Interviewer: The target is a YubB ferredoxin-like domain-containing protein from Pedobacter: MANHVFNEVNFHGPDSDLMVAAHFFEQMEACEPKTEEGQWPHFFIEMPKHFFAYIEAAHLPGMLRVEYQTDWYPNPEDLVIIASHFGLDFESSYVEHGNGYYGACRFRYDDGRFLHTWLQESDLMQIGYDDQKREYLYNELRFKFQGNCYNHVLKEKLDALEQHLGLSRGR

The starting minibinder is: GREIILRVTVEREDLGGGNATYTVTVERISPDEIRIPDDPNTNDVIILSDEDADPEPFAHAIESGVEVAIYVLRRRAQ

Here is the predicted structure of the unmutated complex.
Amino acid sequence: MANHVFNEVNFHGPDSDLMVAAHFFEQMEACEPKTEEGQWPHFFIEMPKHFFAYIEAAHLPGMLRVEYQTDWYPNPEDLVIIASHFGLDFESSYVEHGNGYYGACRFRYDDGRFLHTWLQESDLMQIGYDDQKREYLYNELRFKFQGNCYNHVLKEKLDALEQHLGLSRGR
Amino acid sequence: GREIILRVTVEREDLGGGNATYTVTVERISPDEIRIPDDPNTNDVIILSDEDADPEPFAHAIESGVEVAIYVLRRRAQ
Repeated sequence: MANHVFNEVNFHGPDSDLMVAAHFFEQMEACEPKTEEGQWPHFFIEMPKHFFAYIEAAHLPGMLRVEYQTDWYPNPEDLVIIASHFGLDFESSYVEHGNGYYGACRFRYDDGRFLHTWLQESDLMQIGYDDQKREYLYNELRFKFQGNCYNHVLKEKLDALEQHLGLSRGR
Repeated sequence: GREIILRVTVEREDLGGGNATYTVTVERISPDEIRIPDDPNTNDVIILSDEDADPEPFAHAIESGVEVAIYVLRRRAQ
């Protein structure tokens, strides 16, 4: 039995490209056979790493939100291939509850920059829990749901990393 | 098929306070008659926080980063 990884991704770009990408994800969900090869259109040269299970896609202005599951590990490399095909940026997050793996990724199409971080024990030690209010505590902030707290910390880490990279760029 | 040689570089930068970044860069090296790059195609694809935690997420993040870097490098070559 595989450990399930719950993936969330937001693609960003022109709505016409997002609409085509949304259709692509709908075709992936309808695929036969139910395999990685069955989901991946022949015009992609690369083979996908993981099967996208239980795909749910919602196209909003300027954004395509996709939720899906993978076995054992997240598959950001597959997301990069998809995003690159449609000329899109993305941010994603994932959770694997059994082993406590919580991570997030960002990809920028124009320069190919890919960032990946995850919650480490030192991050988790900074998160408290108020048993009476049933809330998660982080740096004076309160979160009703663990996922929201964890995503806040992951966003902080990626924002700090992007700022560091921006400060180290040459002129 | 023809064997392609890739140079994978993992560069660590100490940020202080027990944190670091790891930048994974993949470069195509052609040891035979395959073109040697005059302008190496370097991709800064993965930045990871330094961590003393479970090595499995770190190993997977590095593997994913190498695959992304290879893909981005191939895209630029087209």

Designer: Every structure and binding outcome here is computed rather than measured.

Interviewer: The first mutant combines E51W, A61Y, V68A and Y71W. How does it rank against the start?

Designer: Loop residue E51 has no steady partner. In the binder's helix, A61 touches target W118, V68 meets E77, V80 and F114, and Y71 meets E46, V80, I81 and S84. The mutant is predicted to rank lower, with no reliable pose. Tyrosine may crowd W118, but the four effects can't be separated.

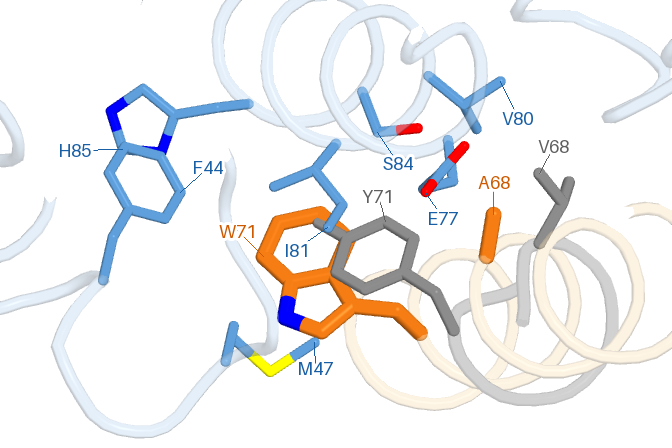
Y71W and V68A near target E77, V80 and I81, with old side chains gray, new ones orange and target residues blue. Each close-up shows one of several predicted models, with close polar atoms joined by dashes; the description keeps to bonds found in a majority of the models.

Interviewer: Is F58L a stronger or weaker candidate?

Designer: Helix residue F58 rests against target W118. The mutant is predicted to be far stronger and becomes the parent for subsequent mutations. Leucine touches the same tryptophan, so a smaller, nonaromatic hydrophobe probably fits it better.

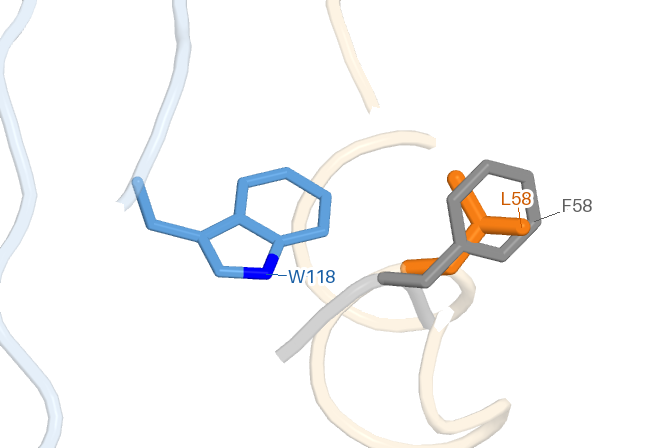
F58L beside target W118.

Interviewer: Which way do E13Q, A53Y and E67D shift affinity?

Designer: Strand residue E13 grazes target H164, loop residue A53 grazes W118 and Q120, and helix residue E67 forms a salt bridge with target K49 near E77. Predicted affinity drops. Those contacts mostly persist, but binder D52 now approaches target E121, possibly adding repulsion.

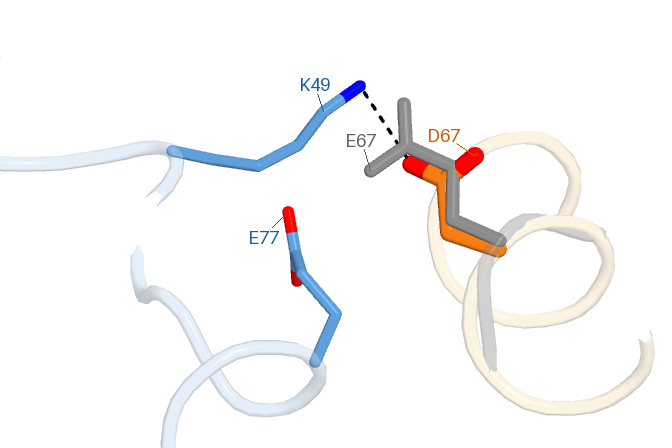
E67D near target K49 and E77.

Interviewer: Where do P57I, Y71A and R76Q rank?

Designer: Along the helix, P57 touches target Y101 and W118, Y71 covers E46, I81 and S84, and R76 hydrogen-bonds to the D111 backbone. The mutant is predicted above the parent and replaces it. I57 keeps proline's partners, A71 only brushes V80 and I81, and Q76 lets go. Binder D44, L48 and R75 gain contacts with target F114, T117 and Y109 respectively, so the binder may settle more closely overall.

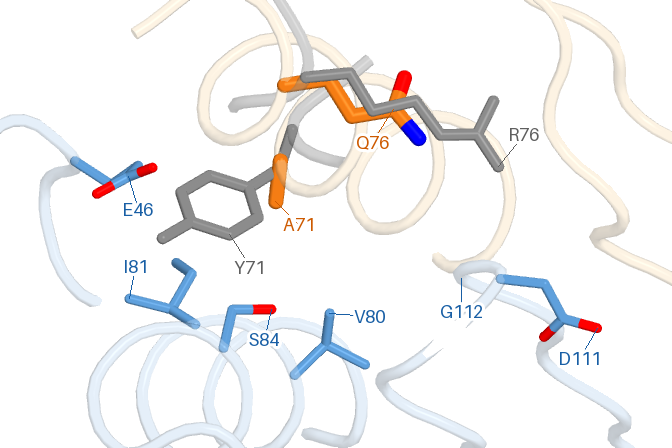
Y71A and R76Q near target V80, I81, S84 and D111.

Interviewer: Do V45M, I47N, L58M and R75K make a stronger or weaker candidate?

Designer: In the binder's third strand, V45 touches target F114 and I47 touches W118. In the helix, L58 meets W118 and R75 meets S84 and Y109. The prediction is far weaker, without a dependable pose. Polar asparagine may suit the tryptophan poorly, though it isn't tested alone.

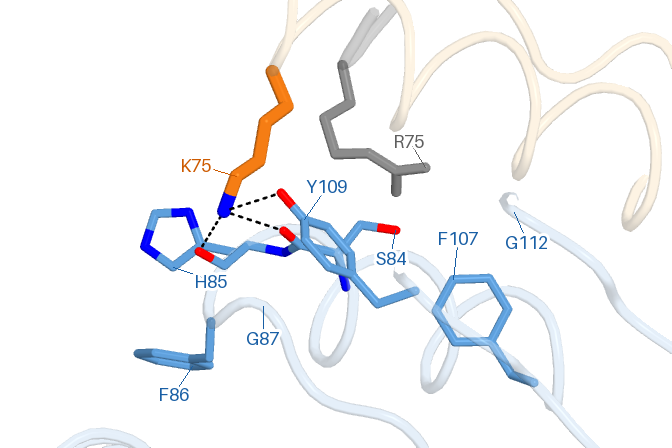
R75K near target S84 and Y109.

Interviewer: How does affinity move with D44R, I57A and V68A?

Designer: Strand residue D44 shares a backbone hydrogen bond with target F114, I57 covers Y101 and W118, and V68 meets E77, V80 and F114. Predicted affinity falls sharply. A68 keeps its partners, but R44 and A57 make only glancing contact, while binder L48 loses T117 and L58 loses W118. Thinner hydrophobic packing is a plausible cause.

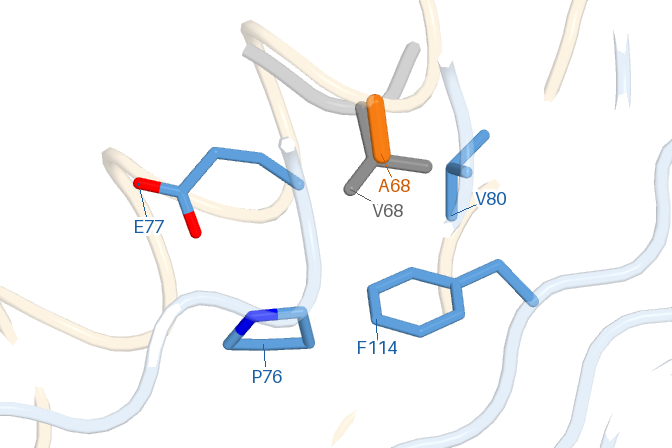
V68A near target E77, V80 and F114.

Interviewer: How do D44A, I47R and R75M rank?

Designer: D44 bonds to target F114, I47 lies against W118, and R75 against S84 and Y109. The mutant is predicted far below the parent, and its placement is uncertain. Again a polar group replaces I47, suggesting that W118 prefers a hydrophobic neighbour there.

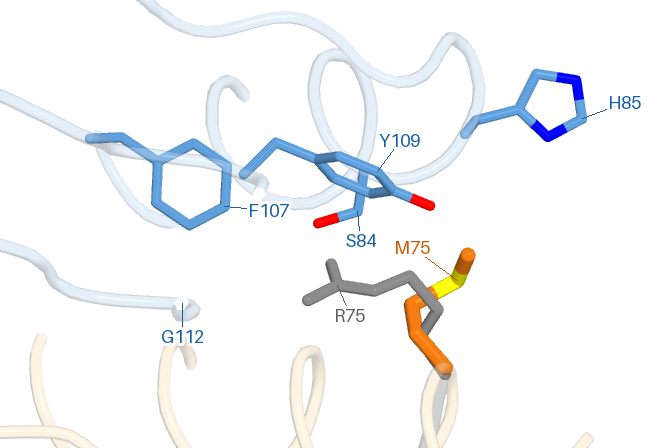
R75M near target S84 and Y109.

Interviewer: Stronger or weaker with D44R, D50Y and A61T?

Designer: Besides D44's bond to target F114, strand residue D50 touches Q120 and hydrogen-bonds to S122, and A61 sits against W118. Far weaker, the prediction says. R44 and Y50 merely skim the target, and T61 touches H116 and W118. The binder shifts, and its I46 loses backbone bonds to target F114 and H116. Added bulk may pry the paired strands apart.

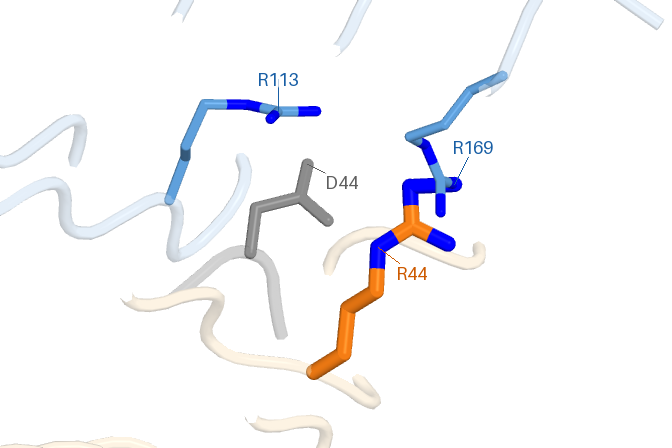
D44R near target R113 and R169, with the old binder laid onto the new pose.

Interviewer: Which direction for D44N, E67L and Q76R?

Designer: D44 has its bond to target F114, E67 touches E77 and pairs with target K49, and Q76 lacks a steady partner. Downward, in predicted affinity. R76 reaches the D111 backbone, but N44 loses the backbone bond, L67 the salt bridge, and binder L48 its packing against T117. Those losses may add up.

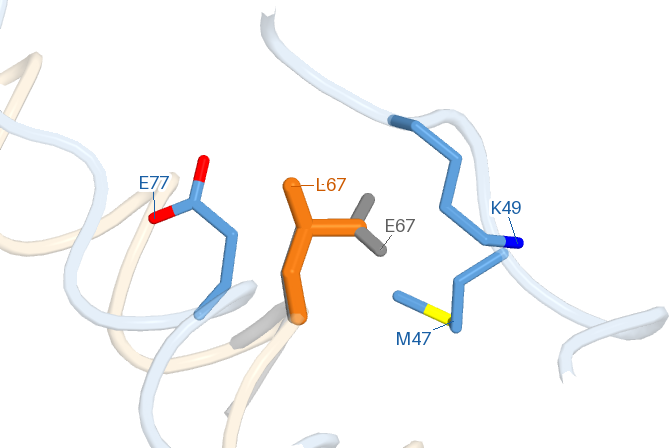
E67L near target K49 and E77.

Interviewer: Where does a mutant with T42V, N43H, D44S and S49A rank?

Designer: All lie in the third strand. T42 and N43 have no steady partners, D44 bonds to target F114, and S49 touches W118. It is predicted to rank higher and becomes the parent. H43 lies against target G112 and hydrogen-bonds to its backbone, A49 keeps W118, and V42 and S44 make no lasting contact. Histidine's reach or alanine's nonpolar surface may help, and the backbone bond at 44 appears dispensable here.

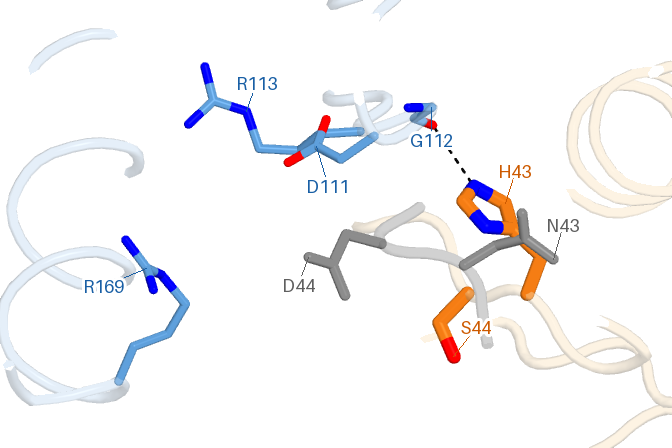
N43H and D44S near target D111, G112 and R113.

Interviewer: Are H43N, S44D and Q76R together stronger or weaker?

Designer: H43 holds target G112, while S44 and Q76 hold nothing steadily. The mutant is expected to be weaker. D44 and R76 regain their bonds to F114 and D111, but N43 only grazes D111 and G112. Histidine's contact may be worth more than both bonds.

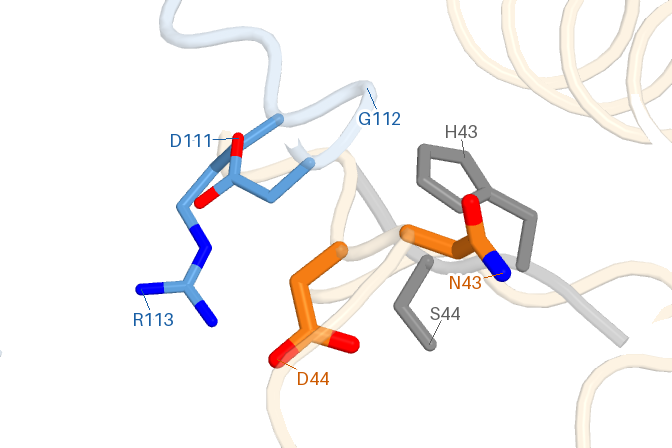
H43N and S44D near target D111, G112 and R113.

Interviewer: Which way does I46V move affinity?

Designer: Binder I46 pairs its backbone with target F114 and H116 and nestles against L115, L161 and L165. Neither way; predicted affinity is about unchanged, so the parent stays. Valine keeps all these contacts, probably because it too is a branched hydrophobe suited to strands.

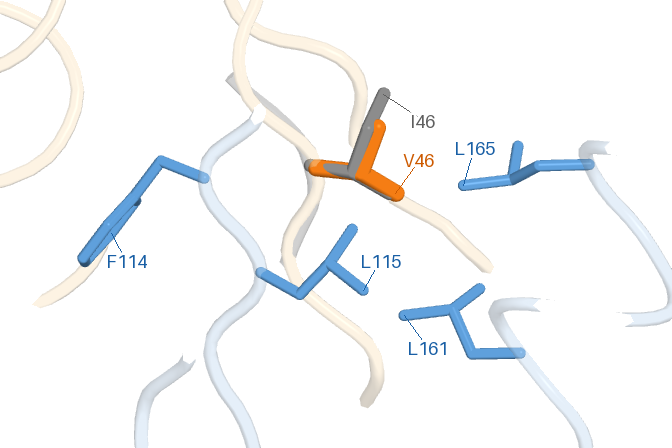
I46V among target F114, L115, L161 and L165.

Interviewer: How does Q76R rank alone?

Designer: Q76 has no regular target contact. The mutant is predicted about level with the parent and isn't kept. R76 bonds to the target's D111 backbone while binder R75 loses its bond to Y109, perhaps an even trade.

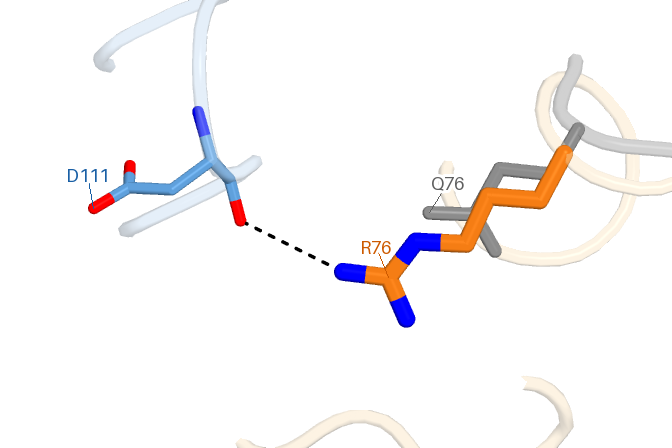
Q76R beside target D111.

Interviewer: Would V45M, D50L, A61L and R75T strengthen or weaken the candidate?

Designer: V45 meets target F114, D50 meets Q120 and S122, A61 meets W118, and R75 meets Y109. Predicted binding is far weaker, and no trustworthy pose emerges. Every mutant enlarging A61 has fared worse, which suggests limited room, though other mutations always accompany it.

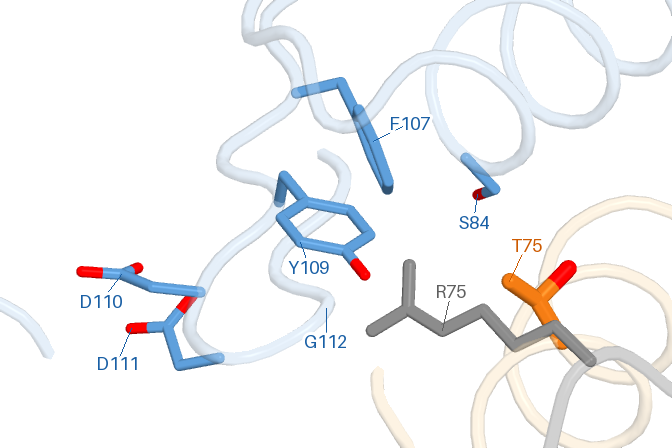
R75T near target S84, F107 and Y109.

Interviewer: What happens to affinity with V42T, H43N and Q76R?

Designer: Of the three, only H43 steadily engages the target, at G112. Affinity is predicted to drop. N43 makes just fleeting contact and binder R75 loses Y109, although R76 gains D111 and binder V72 gains F107. Since Q76R alone is neutral, losing histidine is a likely cause.

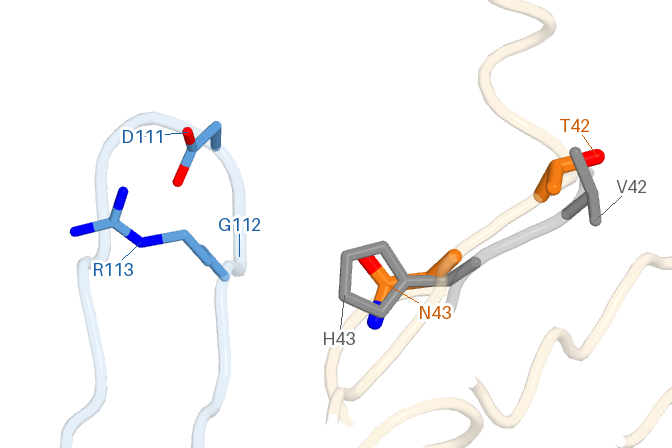
H43N and V42T with target D111, G112 and R113.

Interviewer: Where does V42T rank by itself?

Designer: V42 has no steady target partner. The prediction is about level, so valine stays. Threonine finds no partner either, which further implicates H43N in the previous mutant.

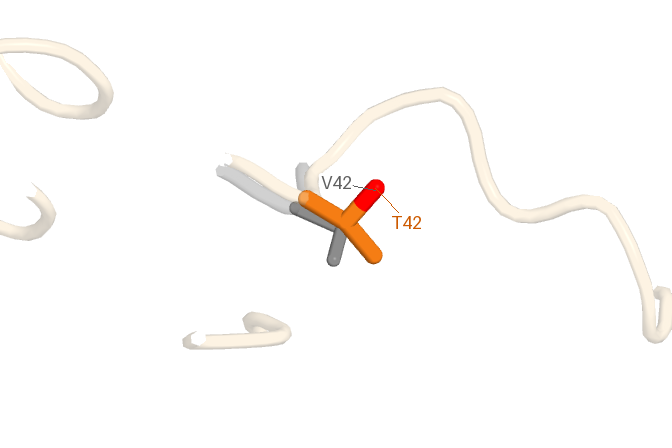
V42T, with no target residue close enough to draw.

Interviewer: Is R75S stronger or weaker?

Designer: R75 leans on target Y109 and hydrogen-bonds to its backbone. Neither; it is predicted to be roughly equivalent, and the parent stands. Serine only brushes S84, so arginine's contacts apparently add little.

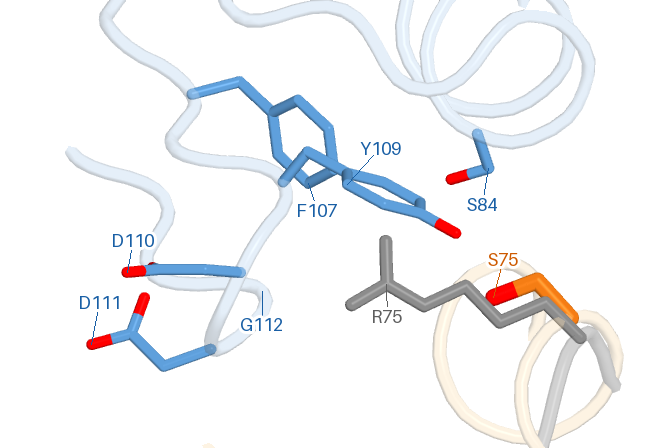
R75S near target S84 and Y109.

Interviewer: Which design is best overall?

Designer: The one carrying T42V, N43H, D44S, S49A, P57I, F58L, Y71A and R76Q, predicted to bind far better than the start: GREIILRVTVEREDLGGGNATYTVTVERISPDEIRIPDDPNVHSVIILADEDADPEILAHAIESGVEVAIAVLRRQAQ

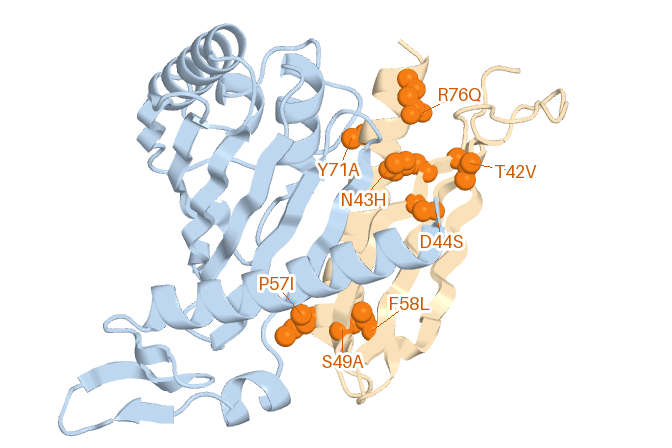
The whole final complex, with the target pale blue, the binder pale orange and side chains that differ from the start as orange spheres.

Interviewer: What does this target want from a binder?

Designer: The predictions favor a strand whose backbone pairs with target F114 and H116 through binder positions 46 and 48. Isoleucine or valine serves at 46, facing the target's leucines. Histidine at 43 is favored over asparagine beside target G112, and at the strand's other end D50 supplies a hydrogen bond to S122.

They also favor compact hydrophobic side chains around the target's aromatics: binder I47, A49, I57 and A61 on W118, and V45 and V68 on F114. Most of that evidence comes from combined mutations. Leucine over phenylalanine at 58 is the clearest single gain, although L58 isn't among the final design's steady contacts.

Binder positions 42, 75 and 76 tolerate the single substitutions tried, so an extra hydrogen bond need not mean a better design. The predictions disfavor combinations that put polar residues at 47, enlarge 61, replace D50 or E67, or trim 57 and 68 to alanine.